# Reading a Helical Binder Against Ferritin Heavy Chain

The target is a ferritin heavy chain A-like protein from Marmota; the sequence shown may be one domain of it.

Target sequence: MAEQEEEEENKGPISEECIAPINQLAARQLHMGDAYLFMASCYKEEMEIPCFVIFFEDQAEVKRFQAKRFIRYLRKRQGTVCLPNIERPEIGNWGNAIEALTSALQMENVITKNLEDLNTLATNANDAGLLKFLKDFLIKQKRNTDYLELQISYEHQSEEMRRQETSEMTS

Starting binder, the first baseline: MSAEDRYKVNSNLVFVKHPGSKRLRQRIAKEFIKWIKRQLRKNPDLSKKDKKELKDLIKALEKVYRTGKPLGE

All structures and binding effects described here are computed by a model, not measured in a laboratory.

## The loop between the helices

Q: The binder's G20 and S21 sit side by side in the loop joining its two helices. What happens to binding when the mutant carries G20A and S21D together?

A: Almost nothing: the mutant is predicted to bind about as well as the baseline, which stays as it is. In the baseline, G20 only grazes the target's R143 and S21 only grazes its D58. A20 finds no lasting contact, while D21 places a negative charge near D58, which is also negative. That repulsion probably offers no benefit, but neither residue has much contact to lose.

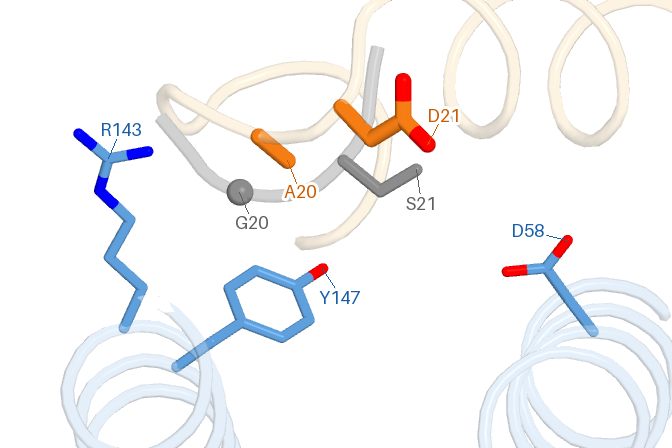
Close-up of G20A and S21D near the target's D58, R143 and Y147, with the old side chains in gray, the new ones in orange and the target's residues in blue. These views use one predicted model apiece and draw its polar contacts as dashes; the discussion ignores those that don't recur across predictions.

## Helix 1, positions 11 and 15

Q: S11 and F15 lie one turn apart on the binder's helix 1. How does the S11M, F15S mutant compare?

A: It is predicted to leave binding about unchanged, so the baseline is kept. The two positions seem to trade roles. S11 starts with a hydrogen bond to the target's E155, and M11 instead packs against I49, F52, Y154 and E155. F15 starts packed among C51, F52, F55, Y147 and Q151, whereas the small, polar S15 keeps only C51 and a hydrogen bond to Q151. Greasy contact gained at one position may offset what is lost at the other.

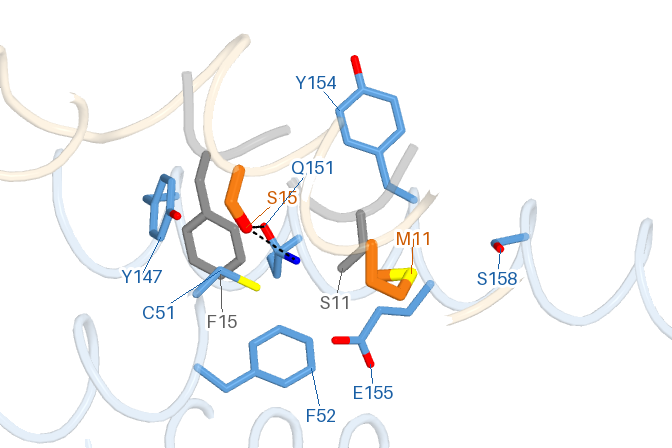
Close-up of S11M and F15S, with the target's C51, F52, Y147, Q151, Y154, E155 and S158.

Q: The same two positions now change differently, to S11T and F15M. Does this pair help?

A: Yes, this mutant is predicted to improve binding, and it becomes the new baseline. T11 gives up the hydrogen bond to the target's E155 but packs against I49, C51 and F52. M15 still packs against C51, F52, F55 and Y147, losing only Q151 from the set F15 held. A likely reason is that both positions now offer nonpolar surface to a largely nonpolar patch. Because the mutations come together, their shares can't be separated.

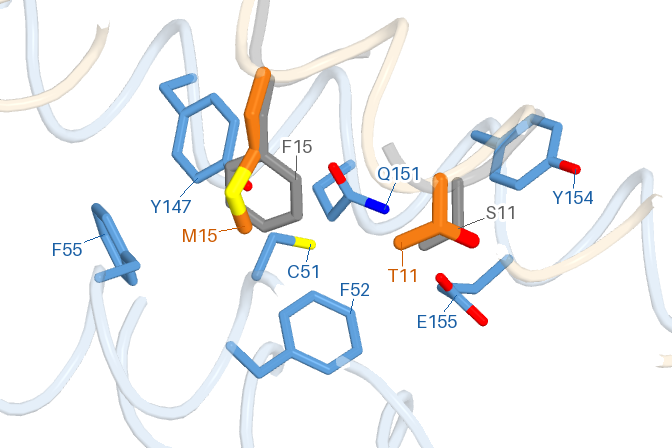
Close-up of F15M and S11T, with the target's C51, F52, F55, Y147, Q151, Y154 and E155.

Q: Y7 is near the start of helix 1, and H18 is in the loop just after it. What does the Y7D, H18V mutant do?

A: It is predicted to impair binding severely, and the baseline stands. Y7 packs against the target's I49, Y154, E155 and S158 and hydrogen-bonds to E155. D7 swaps all of that for a salt bridge with R162. V18 still packs against Y147 and adds L150, so the visible loss is at position 7. One new ion pair probably can't replace a broad aromatic contact, though the pairing leaves the blame unproven.

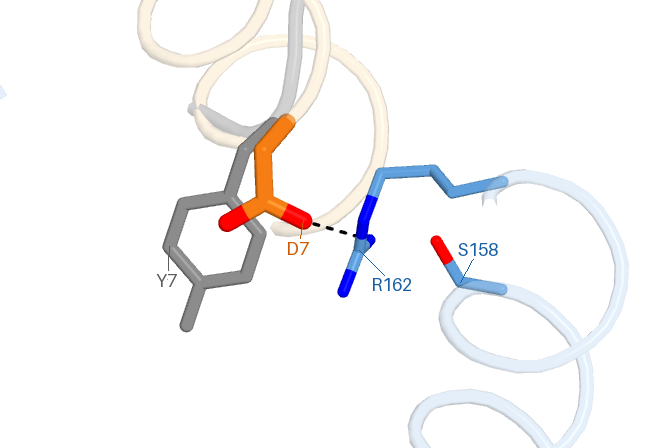
Close-up of Y7D, with the old binder laid onto the new pose and the target's S158 and R162 shown.

## Helix 2, positions 27 and 28

Q: R27 and I28 are neighbors on the binder's helix 2. What if both become aromatic, as R27W and I28F?

A: Binding is predicted to be much worse, so the mutations are not carried forward. In the baseline, R27 packs against the target's I54, and I28 against C51 and I54. For the mutant, the model can't place either new side chain reliably, so its contacts can't be read. Two bulky rings may simply be too large for the space, but that is only an inference.

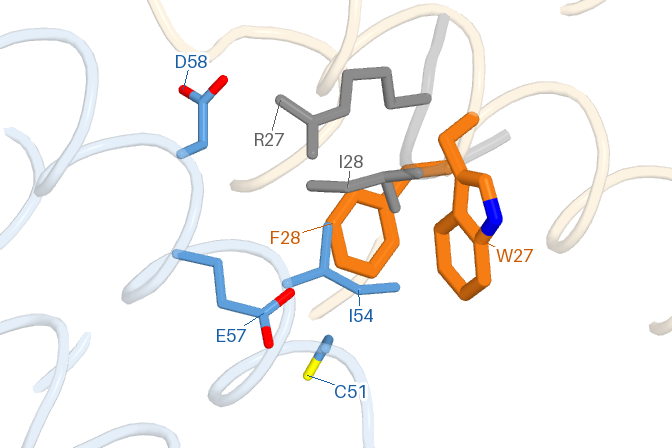
Close-up of I28F and R27W, with the target's C51, I54, E57 and D58.

Q: Position 27 now changes alone, to R27Y. Is a single aromatic ring tolerated?

A: Not well: the mutant is predicted to impair binding, and the baseline keeps its arginine. Y27 packs against the target's I54 just as R27 does, so that contact can't explain the drop. Tyrosine does lack arginine's positive charge, which may matter beside the acidic E57 and D58. R27 pairs with E57 in the starting design, though not in this baseline.

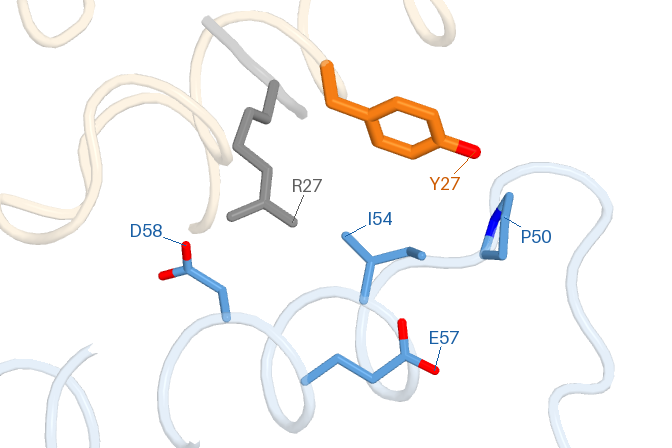
Close-up of R27Y, with the target's P50, I54, E57 and D58.

## Helix 1, positions 14 and 7

Q: V14 sits on helix 1 next to M15. What does V14F do by itself?

A: It is predicted to improve binding, and F14 joins the baseline. V14 packs against the target's L150, Q151 and Y154. F14 holds L150 and Q151 and exchanges Y154 for Y147. The larger aromatic side chain probably offers more nonpolar surface here. Since this is the only mutation, the gain belongs to it, even though a few contacts shift elsewhere.

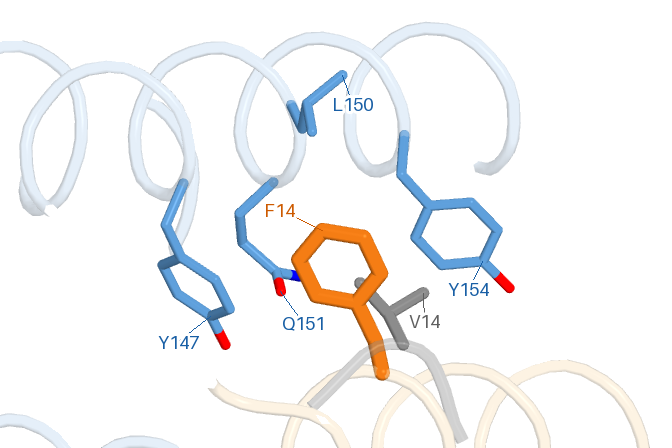
Close-up of V14F, with the target's Y147, L150, Q151 and Y154.

Q: Next, Y7K on helix 1 is combined with I28V on helix 2. Can a positive charge serve at position 7?

A: The mutant is predicted to impair binding, so Y7 and I28 both stay. Y7 packs against the target's M47, Y154, E155, S158 and R162 and hydrogen-bonds to E155; K7 has only a salt bridge with E159. V28 touches the same C51 and I54 as I28 does. The lost aromatic contact is the likelier cause, but valine's smaller size could also contribute.

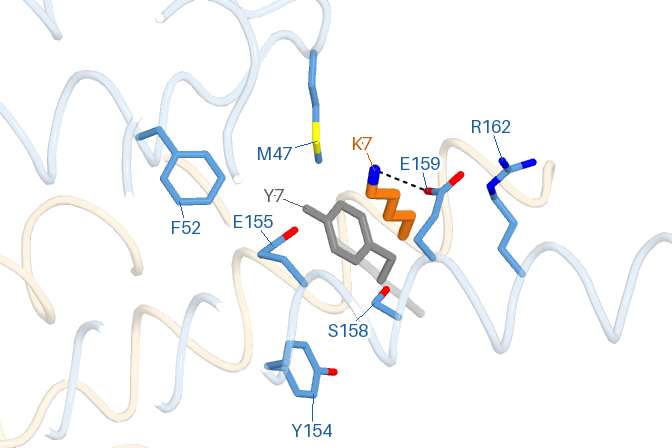
Close-up of Y7K, with the target's M47, F52, Y154, E155, S158, E159 and R162.

## The loop, the inner side of helix 1 and the chain end

Q: What does a large nonpolar side chain do in the loop, when G20L is made alone?

A: It is predicted to impair binding, and G20 remains in the baseline. This is surprising, because G20 merely grazes the target's R143 while L20 packs against Y147. Nearby, the binder's K8 and N10 exchange some packing for hydrogen bonds, and N12 loses I49. These mixed changes don't clearly explain the result.

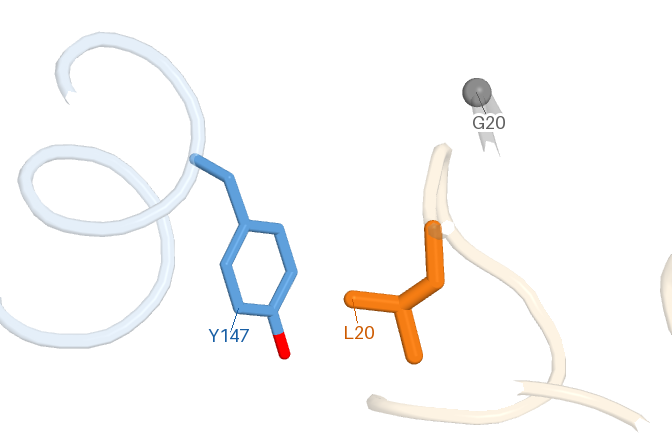
Close-up of G20L, with the old binder laid onto the new pose and the target's Y147 shown.

Q: V16 is on helix 1 but has no steady contact with the target. Does the slightly larger V16I matter?

A: Very much: binding is predicted to be far worse, and V16 is kept. I16 barely reaches the target's Y147, so direct contact can't account for such a drop. The extra bulk may disturb packing within the binder itself, but the contacts with the target don't settle it.

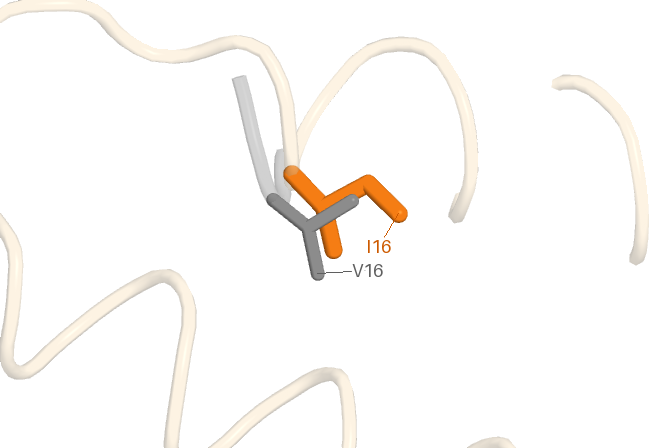
Close-up of V16I, where no target residue is close enough to be drawn.

Q: E73 is the binder's final residue, away from the target. What does E73A do?

A: The mutant is predicted to impair binding, and the baseline is unchanged. Neither E73 nor A73 has a steady contact with the target. The only shift is at N10, whose packing against the target's Y154 gives way to a hydrogen bond from its backbone. The contacts offer no clear reason for the drop.

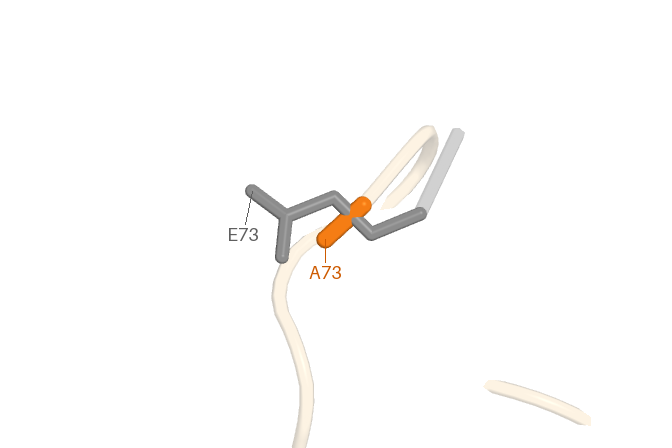
Close-up of E73A, with the old binder laid onto the new pose and no target residue close enough to be drawn.

Q: G20L and E73A now go into the same mutant. What does the pair do?

A: Together they are predicted to improve binding, although each alone is predicted to impair it, and both enter the baseline. L20 now packs against the target's R143 as well as Y147, and the binder's N12 gains a hydrogen bond to the backbone of C51. A73 still touches nothing. The added nonpolar contact may help, but why the pair succeeds where the singles fail remains unexplained.

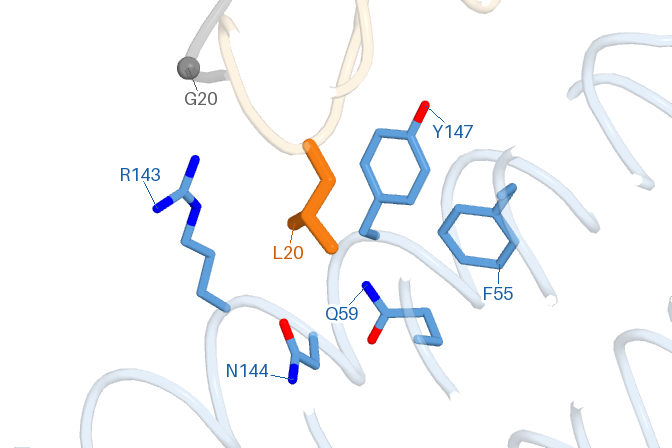
Close-up of G20L, with the old binder laid onto the new pose and the target's F55, Q59, R143, N144 and Y147.

## Helix 2, positions 42 and 32

Q: K42 lies toward the end of helix 2, with no steady contact. Does K42R, which keeps the positive charge, change anything?

A: It does: the mutant is predicted to improve binding and becomes the baseline. R42 forms a salt bridge with the target's E48, where K42 makes none. Opposite charges meeting is a plausible reason for the gain. The binder's T11 also picks up a hydrogen bond to E155 while losing its packing on F52.

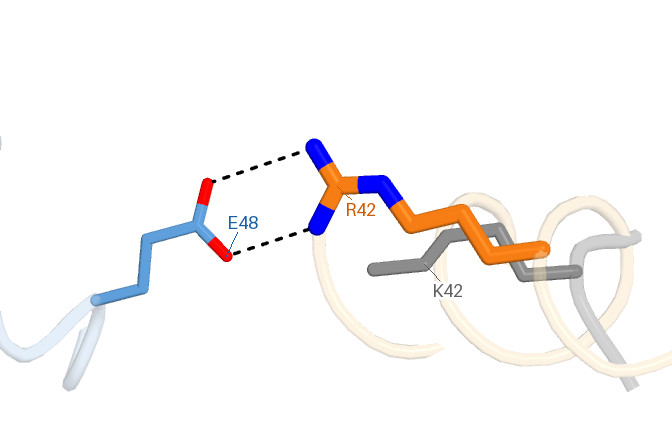
Close-up of K42R, with the target's E48.

Q: F32 is in the middle of helix 2. What follows from F32Y, which adds one hydroxyl group?

A: Binding is predicted to fall sharply, so F32 stays. F32 only brushes the target's P50, and Y32 has no steady contact at all. Elsewhere, R27 loses its salt bridge with the target's D58, and H18 loses its backbone hydrogen bond to Y147. The added polar group may suit its surroundings poorly, but the contacts don't show how.

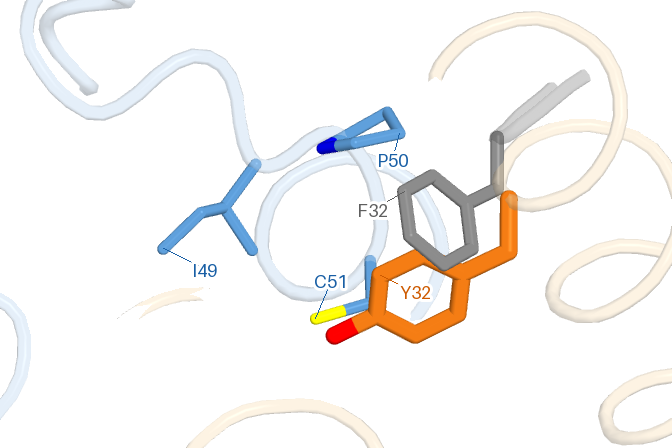
Close-up of F32Y, with the target's I49, P50 and C51.

## Both helices and the loop

Q: F14 on helix 1 becomes asparagine while Q39 on helix 2 becomes leucine. How does the F14N, Q39L mutant fare?

A: Poorly: it is predicted to impair binding by a wide margin, and the baseline is retained. F14 packs against the target's L150, Q151 and Y154, but N14 keeps only Y154. Q39 goes from grazing E48 to no steady contact. Replacing a large aromatic side chain with a small polar one probably costs the most, though Q39L is not tested separately.

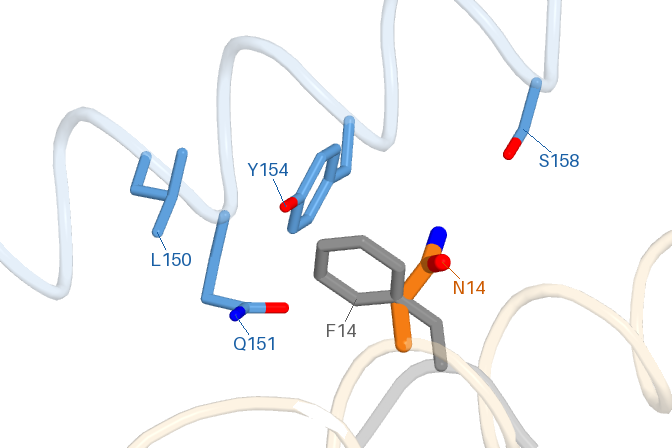
Close-up of F14N, with the target's L150, Q151, Y154 and S158.

Q: Y7N on helix 1 is joined by P19F in the loop. Can a new aromatic at 19 make up for losing the one at 7?

A: Apparently not, as binding is predicted to be far worse and neither mutation is kept. N7 packs against the target's Y154 and hydrogen-bonds to Q157, but loses E155 and R162. F19 gains F55, R143 and N144. The whole binder shifts, however, and hydrogen bonds from T11 and N12 disappear. Losing the aromatic ring at 7 may contribute, but the mutations can't be separated.

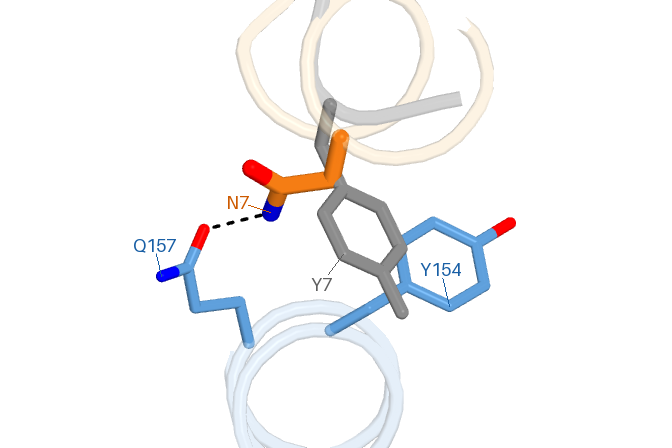
Close-up of Y7N, with the old binder laid onto the new pose and the target's Y154 and Q157 shown.

Q: M15H on helix 1 and I28Q on helix 2 both bring in more polar side chains. What is the effect?

A: The mutant is predicted to impair binding severely, leaving the baseline in place. M15 packs against the target's C51, F52, F55 and Q151, while H15 has no steady contact. Q28 still packs against C51 and I54 and even adds a hydrogen bond to the backbone of C51. The binder shifts again, and Y7 loses E155 and R162. Polar histidine probably suits this nonpolar patch badly, but I28Q may share the blame.

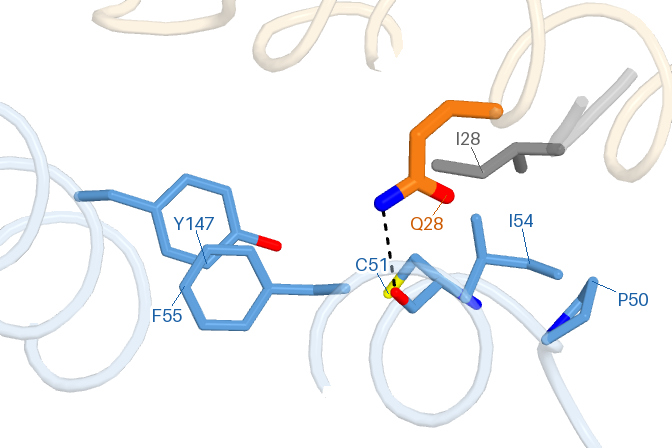
Close-up of I28Q, with the target's P50, C51, I54, F55 and Y147.

## The complete interface

The best design overall is the K42R mutant, which carries S11T, F15M, V14F, G20L, E73A and K42R. It is predicted to bind far better than the starting design.

Final binder sequence: MSAEDRYKVNTNLFMVKHPLSKRLRQRIAKEFIKWIKRQLRRNPDLSKKDKKELKDLIKALEKVYRTGKPLGA

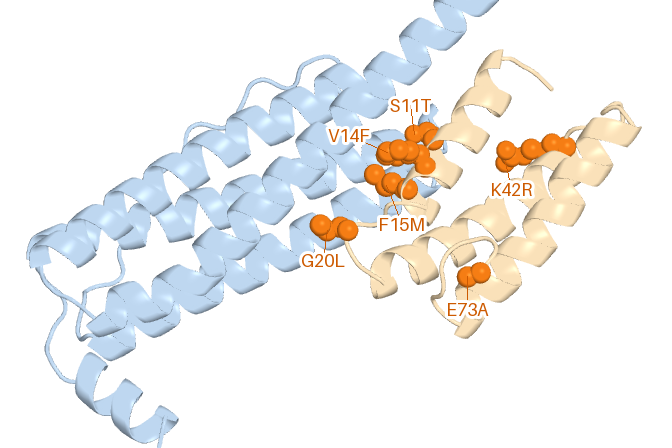
The whole final complex, with the target in pale blue, the binder in pale orange and the side chains that differ from the start as orange spheres.

## What this target wants from a binder

The predictions favor nonpolar side chains on helix 1 facing the target's C51, F52, F55, L150 and Y154. Position 14 is the clearest case: phenylalanine alone improves on valine, and the mutant with asparagine there does far worse. Position 15 seems to want a flexible or aromatic nonpolar side chain, and position 11 seems to suit threonine, but both are tested only in pairs.

Position 7 appears to need tyrosine, which combines a ring with a hydrogen bond to E155. Aspartate, lysine and asparagine all appear in worse mutants, each with a second mutation.

On helix 2, the predictions favor arginine at 27, beside I54 and the acidic E57 and D58, and arginine at 42, opposite E48. Isoleucine at 28 is best left alone, though its replacements are never tested singly. L24, E31 and W35 also touch the target but are never varied.

Leucine at 20 is favored only together with E73A, so loop mutations deserve testing in combination. What to avoid is polar side chains in the nonpolar patch, bulky aromatics at 27 and 28, and casual changes at V16 and F32, which matter despite touching the target little or not at all.